Designing an antibody Fv against a FixJ family response regulator

The site on this target, a FixJ family two-component response regulator from Burkholderiaceae, posed a mixed chemical problem. Its helices and loops set hydrophobic side chains among aspartates, amides and backbone polar groups, and a binder covering such a surface has to compensate for the water it strips from the polar parts.

Target sequence: MVWFTLVVDDDAAVRTAIAGLLNSLGWDVRLFASGSEVLRSNIISDAACLITDVRMPDVTGVELHDRIVRQGNAVPTIFITAFPTPDLRATLKKDGVVAIFEKPVDANELADCIDQILGKP

Starting Fv: VH: QITLKESGPTLVKPTQTLTLTCTFSGFSLSDLTGYVSWIRQPPGKALEWLASILAENYKVNNPSLKSRLTVTKDTSKNQVVLTMTNMDPVDTATYYCARSNGRRKLPHAFDIWGQGTLVTVSS VL: DIQMTQSPSSLSTSVGDRVTITCRASQDIRSKLAWYQQKPGKAPKLLIYAASNLLSGVASRFSGSGSGTDFTFTISSLQPEDVATYFCQQARLIPLTFGQGTKLEIK

All structures and outcomes here were computed by prediction, and nothing was measured in a laboratory. Binder residues carry H: or L: for the heavy or light chain and are numbered sequentially along each, while target residues have no prefix. In each round, a script made substitutions in the current lead, the best design up to that point.

Round 1. There was reason to expect that H:histidine 108 to tryptophan, L:lysine 32 to tyrosine and L:isoleucine 94 to valine together made binding stronger. H:His108 had only grazed Ala74, whereas the larger indole packed against it. L:Val94 kept the main-chain hydrogen bond to Gly72 and also met Ala74, as did H:Val60. L:Tyr32 exchanged the lysine's salt bridge with Asp46 for a hydrogen bond and lay against Ser45. Better burial of Ala74 was a plausible cause, although no substitution could be credited alone. All three were carried forward.

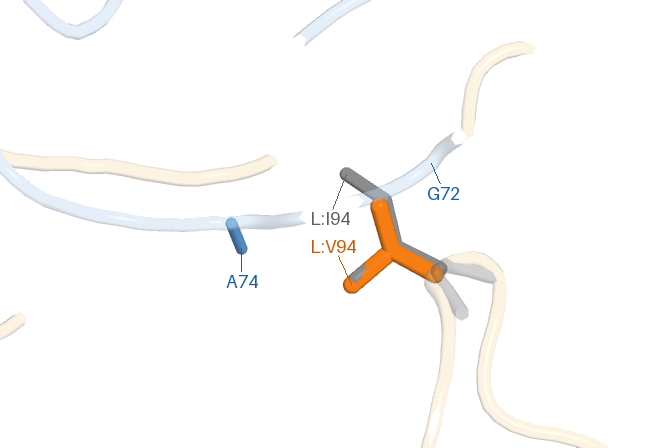
L:isoleucine 94 to valine beside Gly72 and Ala74, with the old side chain gray, the new one orange and target residues blue. Only one of the repeated predictions is pictured each time, with dashes for its possible hydrogen bonds; some don't hold up in repeat predictions, and the text doesn't count them.

Round 2. With H:glutamate 56 to leucine and H:glycine 102 to asparagine, the binder was predicted to grip the target better. Neither old residue had made a lasting contact. H:Leu56 settled against Val98, Cys113, Gln116 and Ile117, a largely nonpolar patch better suited to hydrocarbon than to a carboxylate. H:Asn102 rested on Trp3 and hydrogen-bonded to the Ile117 backbone. These gains apparently outweighed the loss of the H:Asn57 contacts with Val98 and the H:Lys66 salt bridge to Asp95. This variant became the current lead.

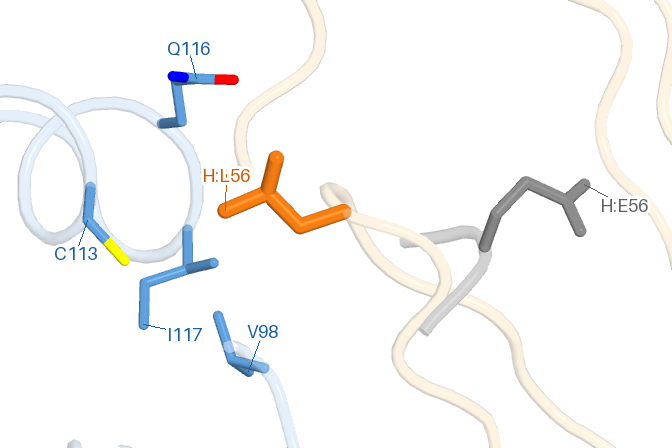
H:glutamate 56 to leucine near Val98, Cys113, Gln116 and Ile117, with the old binder laid onto the new pose.

Round 3. The sequence containing H:asparagine 61 to histidine was modelled as binding more tightly. The asparagine had no persistent partner, but the histidine packed against Asp95 and hydrogen-bonded to it through both backbone and side chain, as an imidazole beside a carboxylate readily can. The rest of CDR-H2 adjusted: H:Leu54 met Pro76 and Ile117, and H:Asn57 paired its backbone with that of Val98, while some neighbouring packing lapsed. The substitution was kept.

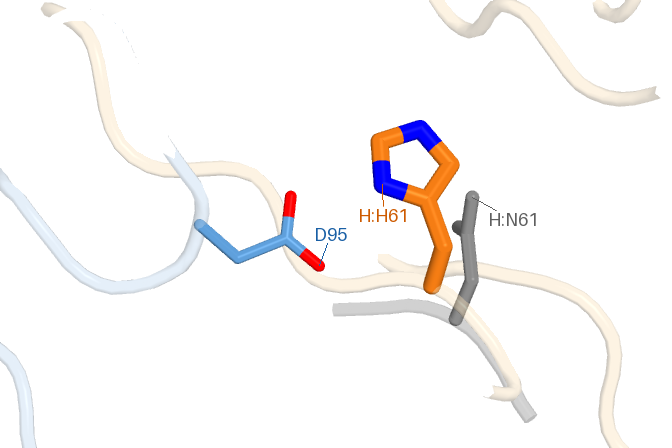
H:asparagine 61 to histidine beside Asp95.

Round 4. If H:threonine 33 to arginine, L:leucine 93 to tyrosine and L:valine 94 to threonine were made, binding was expected to be comparable. H:Arg33 reached beyond Gly119 to form a salt bridge with Asp115, and L:Tyr93 covered Gly72 and Asn73 as the leucine had. L:Thr94 traded its packing for further hydrogen bonding to Gly72, and the H:Asn57 backbone pairing was lost. Gains and losses may have cancelled. The current lead stayed.

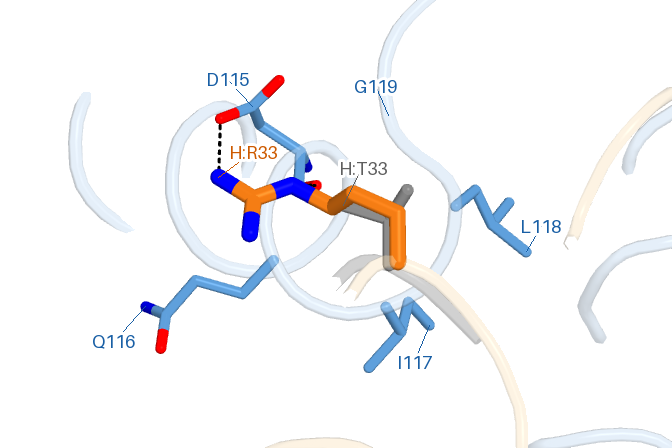
H:threonine 33 to arginine beside the target stretch from Asp115 to Gly119.

Round 5. In the prediction, H:threonine 33 to isoleucine and L:arginine 92 to methionine rendered the binder no more or less sticky. H:Ile33 extended its packing to Gln116 and Leu118. L:Met92 still lay against Ser45 but gave up the hydrogen bond, and L:Tyr32 lost its packing against Asp46. The exchange seemed to be tolerated without benefit, and neither substitution was kept.

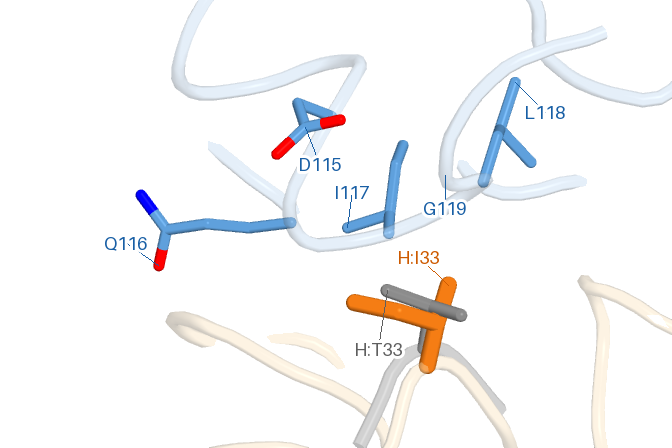
H:threonine 33 to isoleucine, with target residues Asp115 to Gly119.

Round 6. Checked in silico, L:arginine 30 to histidine looked like a downgrade. The arginine had formed a salt bridge with Asp46 and a hydrogen bond to the Asn42 backbone. Histidine, shorter and mostly neutral, scarcely reached either, which suggested that length and positive charge mattered here. It was discarded.

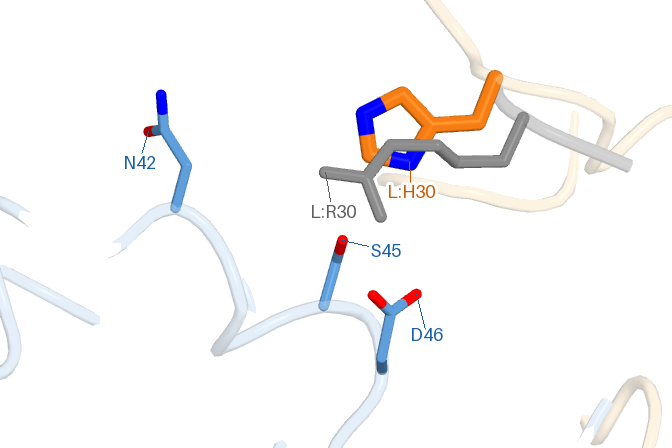
L:arginine 30 to histidine near Asn42, Ser45 and Asp46.

Round 7. There was reason to expect that H:histidine 61 to asparagine and H:arginine 103 to asparagine made binding weaker. The first reversed round 3, giving up the histidine's hydrogen bonds to Asp95 along with the accompanying H:Leu54 packing and H:Asn57 pairing. That probably contributed. Neither residue at H:103 held a stable contact, but a cost there could not be excluded. The current lead was retained.

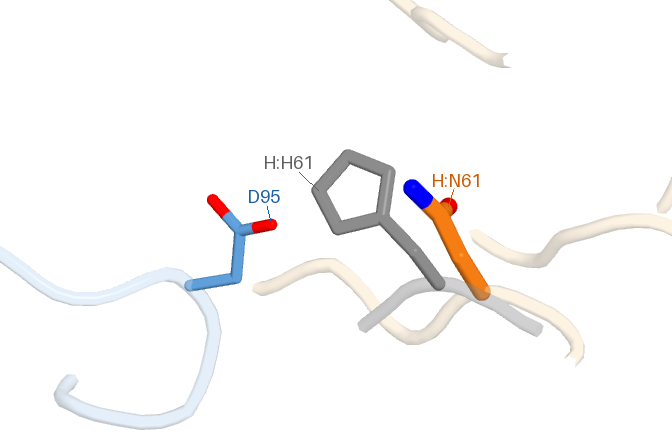
H:histidine 61 to asparagine beside Asp95.

Round 8. With H:arginine 103 to isoleucine, the binder was predicted to grip the target worse. Local contacts did not explain this, since neither side chain engaged the target consistently. Farther off, H:Leu54 left Pro76 and H:Asn57 lost its hydrogen bonds to Val98, so an indirect effect through loop shape or charge was possible. The arginine stayed.

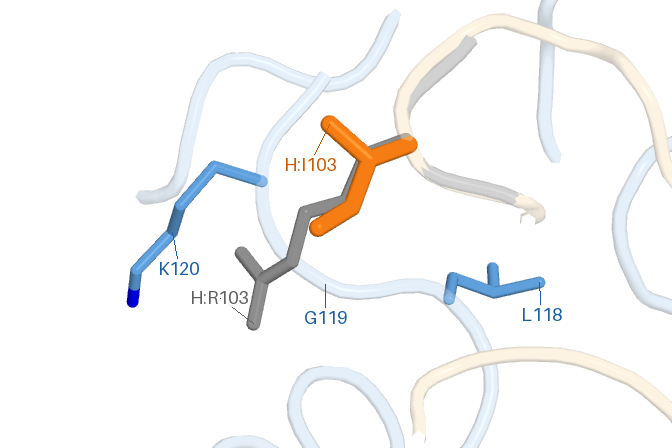
H:arginine 103 to isoleucine, with Leu118, Gly119 and Lys120.

Round 9. The sequence containing H:threonine 33 to asparagine, H:tyrosine 35 to arginine and L:tyrosine 32 to alanine was modelled as binding more loosely. L:Ala32 was too small to replace the tyrosine's packing on Met1 and Asp46, and had no hydroxyl to offer the carboxylate. H:Asn33 lost touch with Gly119, while H:35 remained marginal to the interface. The missing light-chain ring was a likely contributor, though it was not tested alone. None was adopted.

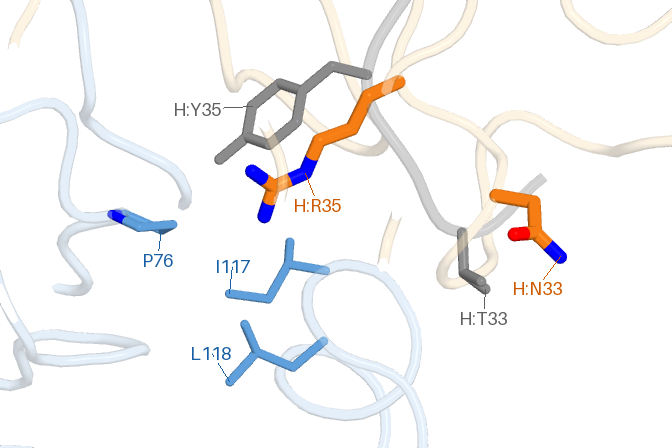
H:threonine 33 to asparagine and H:tyrosine 35 to arginine near Pro76, Ile117 and Leu118, with the old binder laid onto the new pose.

Round 10. If H:arginine 103 to lysine, L:tyrosine 32 to glycine and L:arginine 92 to glutamate were made, binding was expected to be far poorer. The tyrosine's contacts vanished again, and H:Lys103 only brushed Lys120. L:Glu92 kept a hydrogen bond to Ser45 but lost the packing, and its negative charge may have been unwelcome near Asp46. The variant was dropped.

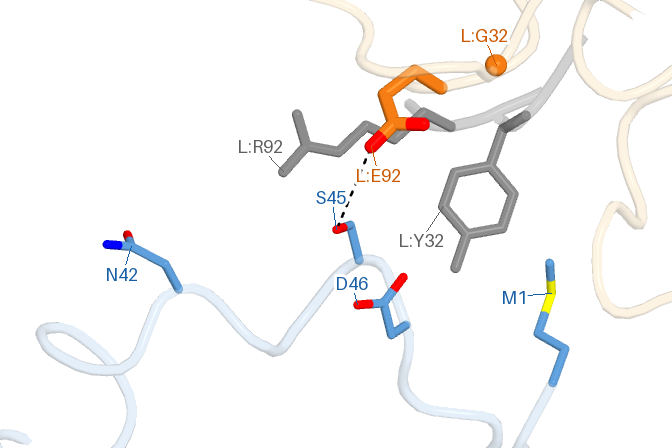
L:arginine 92 to glutamate and L:tyrosine 32 to glycine near Met1, Asn42, Ser45 and Asp46.

Round 11. As computed, H:threonine 33 to leucine and L:arginine 30 to tyrosine rendered the binder far less sticky. H:Leu33 still touched Gly119, and L:Tyr30 still bonded to the Asn42 backbone, but the salt bridge to Asp46 was gone. Round 6, together with the apparent tolerance of larger residues at H:33 in rounds 4 and 5, pointed to the lost charge, without clearing the leucine. The current lead stood.

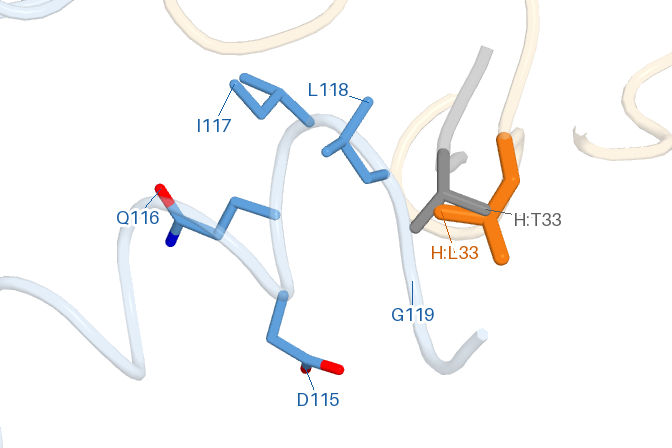
H:threonine 33 to leucine alongside target residues Asp115 to Gly119.

Round 12. Checked in silico, H:leucine 56 to glutamate looked like a large downgrade. This reversed one part of round 2 in isolation. Packing against Val98, Cys113 and Gln116 disappeared, and the neighbours H:Ala55, H:Asn57 and H:Tyr58 also lost contacts. The glutamate held no steady partner, presumably because burying its charge on that patch cost too much. The leucine was retained.

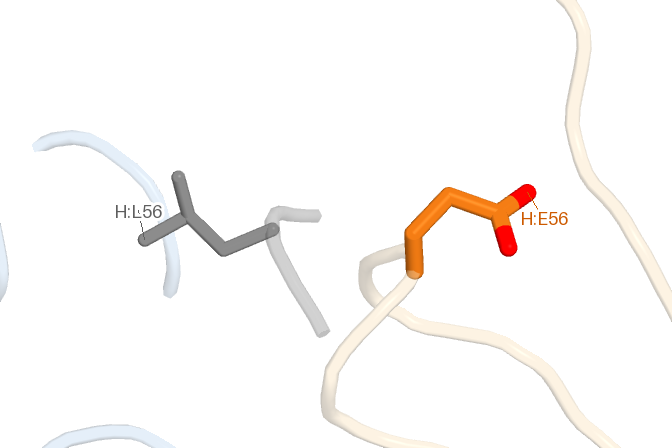
H:leucine 56 to glutamate, with the old binder laid onto the new pose and no target residue close enough to draw.

Round 13. There was reason to expect that H:alanine 55 to phenylalanine, H:asparagine 102 to leucine and H:lysine 105 to valine made binding much weaker. The H:Leu102 side chain could not hydrogen-bond to the Ile117 backbone and hardly met Trp3, which the short H:Val105 no longer reached. H:Phe55 kept Gln116 but lost Ile117. Added hydrophobicity seemed a poor replacement for fit, and all three were rejected.

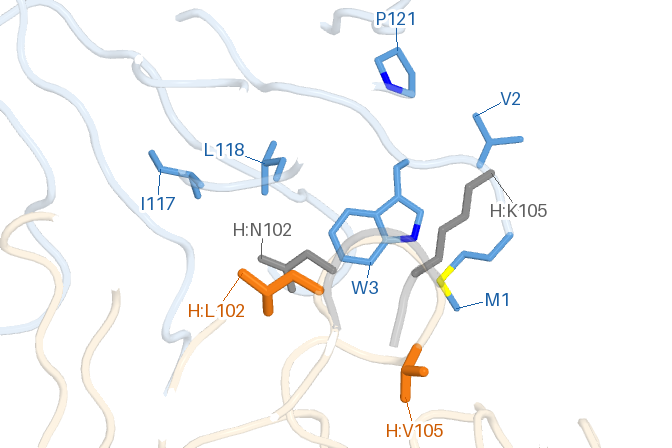
H:asparagine 102 to leucine and H:lysine 105 to valine, with target residues including Met1, Trp3, Ile117 and Leu118.

Round 14. With H:alanine 55 to proline and H:proline 107 to arginine, the binder was predicted to grip the target worse. H:Arg107 stayed on Trp3 and added hydrogen bonds to the Ala47 and Ala74 backbones. However, H:Pro55 largely withdrew from Gln116 and Ile117, and nearby contacts with Pro76 and Val98 lapsed. Proline may have distorted CDR-H2, though the two effects were not separated. Neither substitution was carried forward.

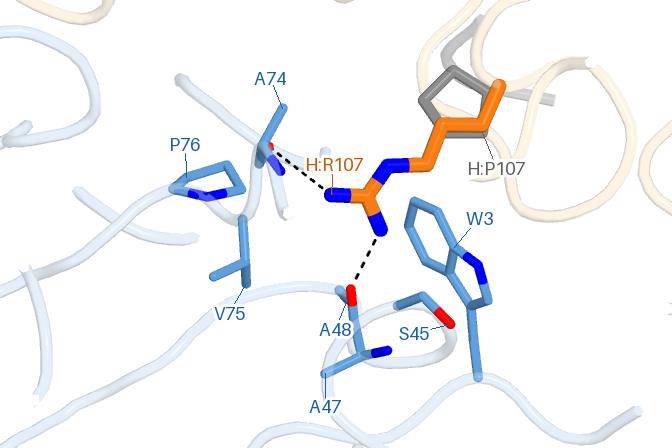
H:proline 107 to arginine, with target residues including Trp3, Ala47 and Ala74.

Round 15. The sequence containing H:leucine 54 to aspartate, H:tyrosine 58 to phenylalanine and L:arginine 92 to proline was modelled as binding far more loosely. The complex could not be placed reliably, so only the old contacts offered clues. Aspartate put a charge where leucine had covered Pro76 and Ile117, phenylalanine lacked the hydroxyl for bonding to the Ala74 backbone, and proline removed a hydrogen-bond donor to Ser45. Any of these could have contributed, and the variant was set aside.

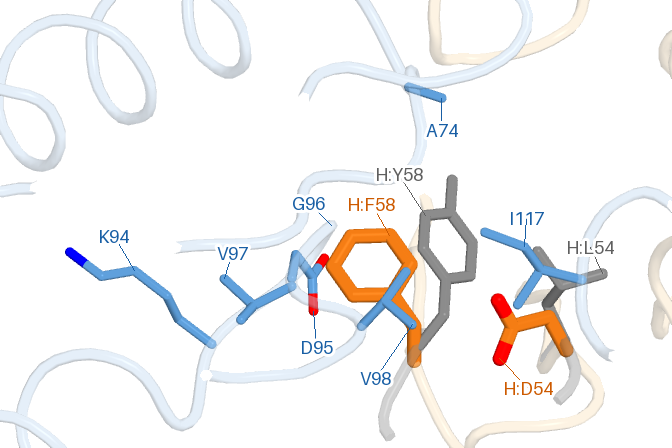
H:tyrosine 58 to phenylalanine and H:leucine 54 to aspartate near Ala74, Gly96, Val98 and Ile117, with the variant laid onto the earlier design's pose.

The best design was the one from round 3, predicted to bind far better than the start and with a confidently modelled interface. It carried the new residues H:Leu56, H:His61, H:Asn102, H:Trp108, L:Tyr32 and L:Val94.

Final Fv: VH: QITLKESGPTLVKPTQTLTLTCTFSGFSLSDLTGYVSWIRQPPGKALEWLASILALNYKVHNPSLKSRLTVTKDTSKNQVVLTMTNMDPVDTATYYCARSNNRRKLPWAFDIWGQGTLVTVSS VL: DIQMTQSPSSLSTSVGDRVTITCRASQDIRSYLAWYQQKPGKAPKLLIYAASNLLSGVASRFSGSGSGTDFTFTISSLQPEDVATYFCQQARLVPLTFGQGTKLEIK

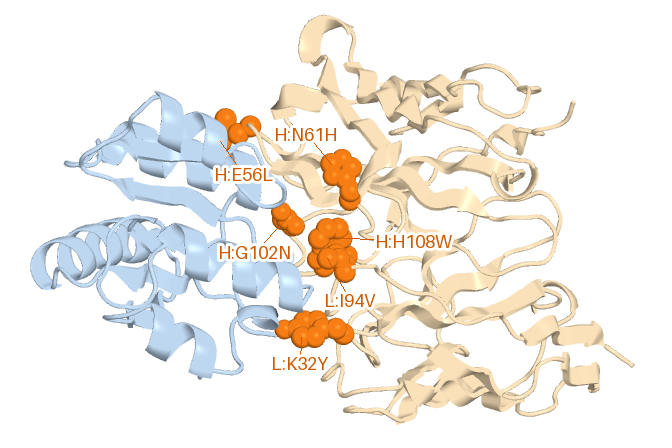
The whole final complex, with the target pale blue, the binder pale orange and side chains that differ from the start as orange spheres.

The predictions favored a CDR-H2 that laid H:Leu54, H:Ala55, H:Leu56 and H:Tyr58 across the nonpolar surface around Pro76, Val98 and Ile117, with polar partners for the aspartates elsewhere on the site. Single substitutions gave the clearest support for a hydrophobic leucine at H:56, a hydrogen-bonding histidine at H:61 facing Asp95, and a long, positive arginine at L:30 facing Asp46. They also favored keeping H:Arg103, for reasons the contacts did not reveal. Grouped substitutions suggested a tyrosine at L:32 for Asp46, an asparagine at H:102 between Trp3 and the Ile117 backbone, and H:Trp108 and L:Val94 around Ala74, while H:33 and L:93 appeared more permissive. The predictions argued against acidic residues on the nonpolar patch or near Asp46, loss of the charge at L:30 or the ring at L:32, and, less certainly, a bulky residue or proline at H:55.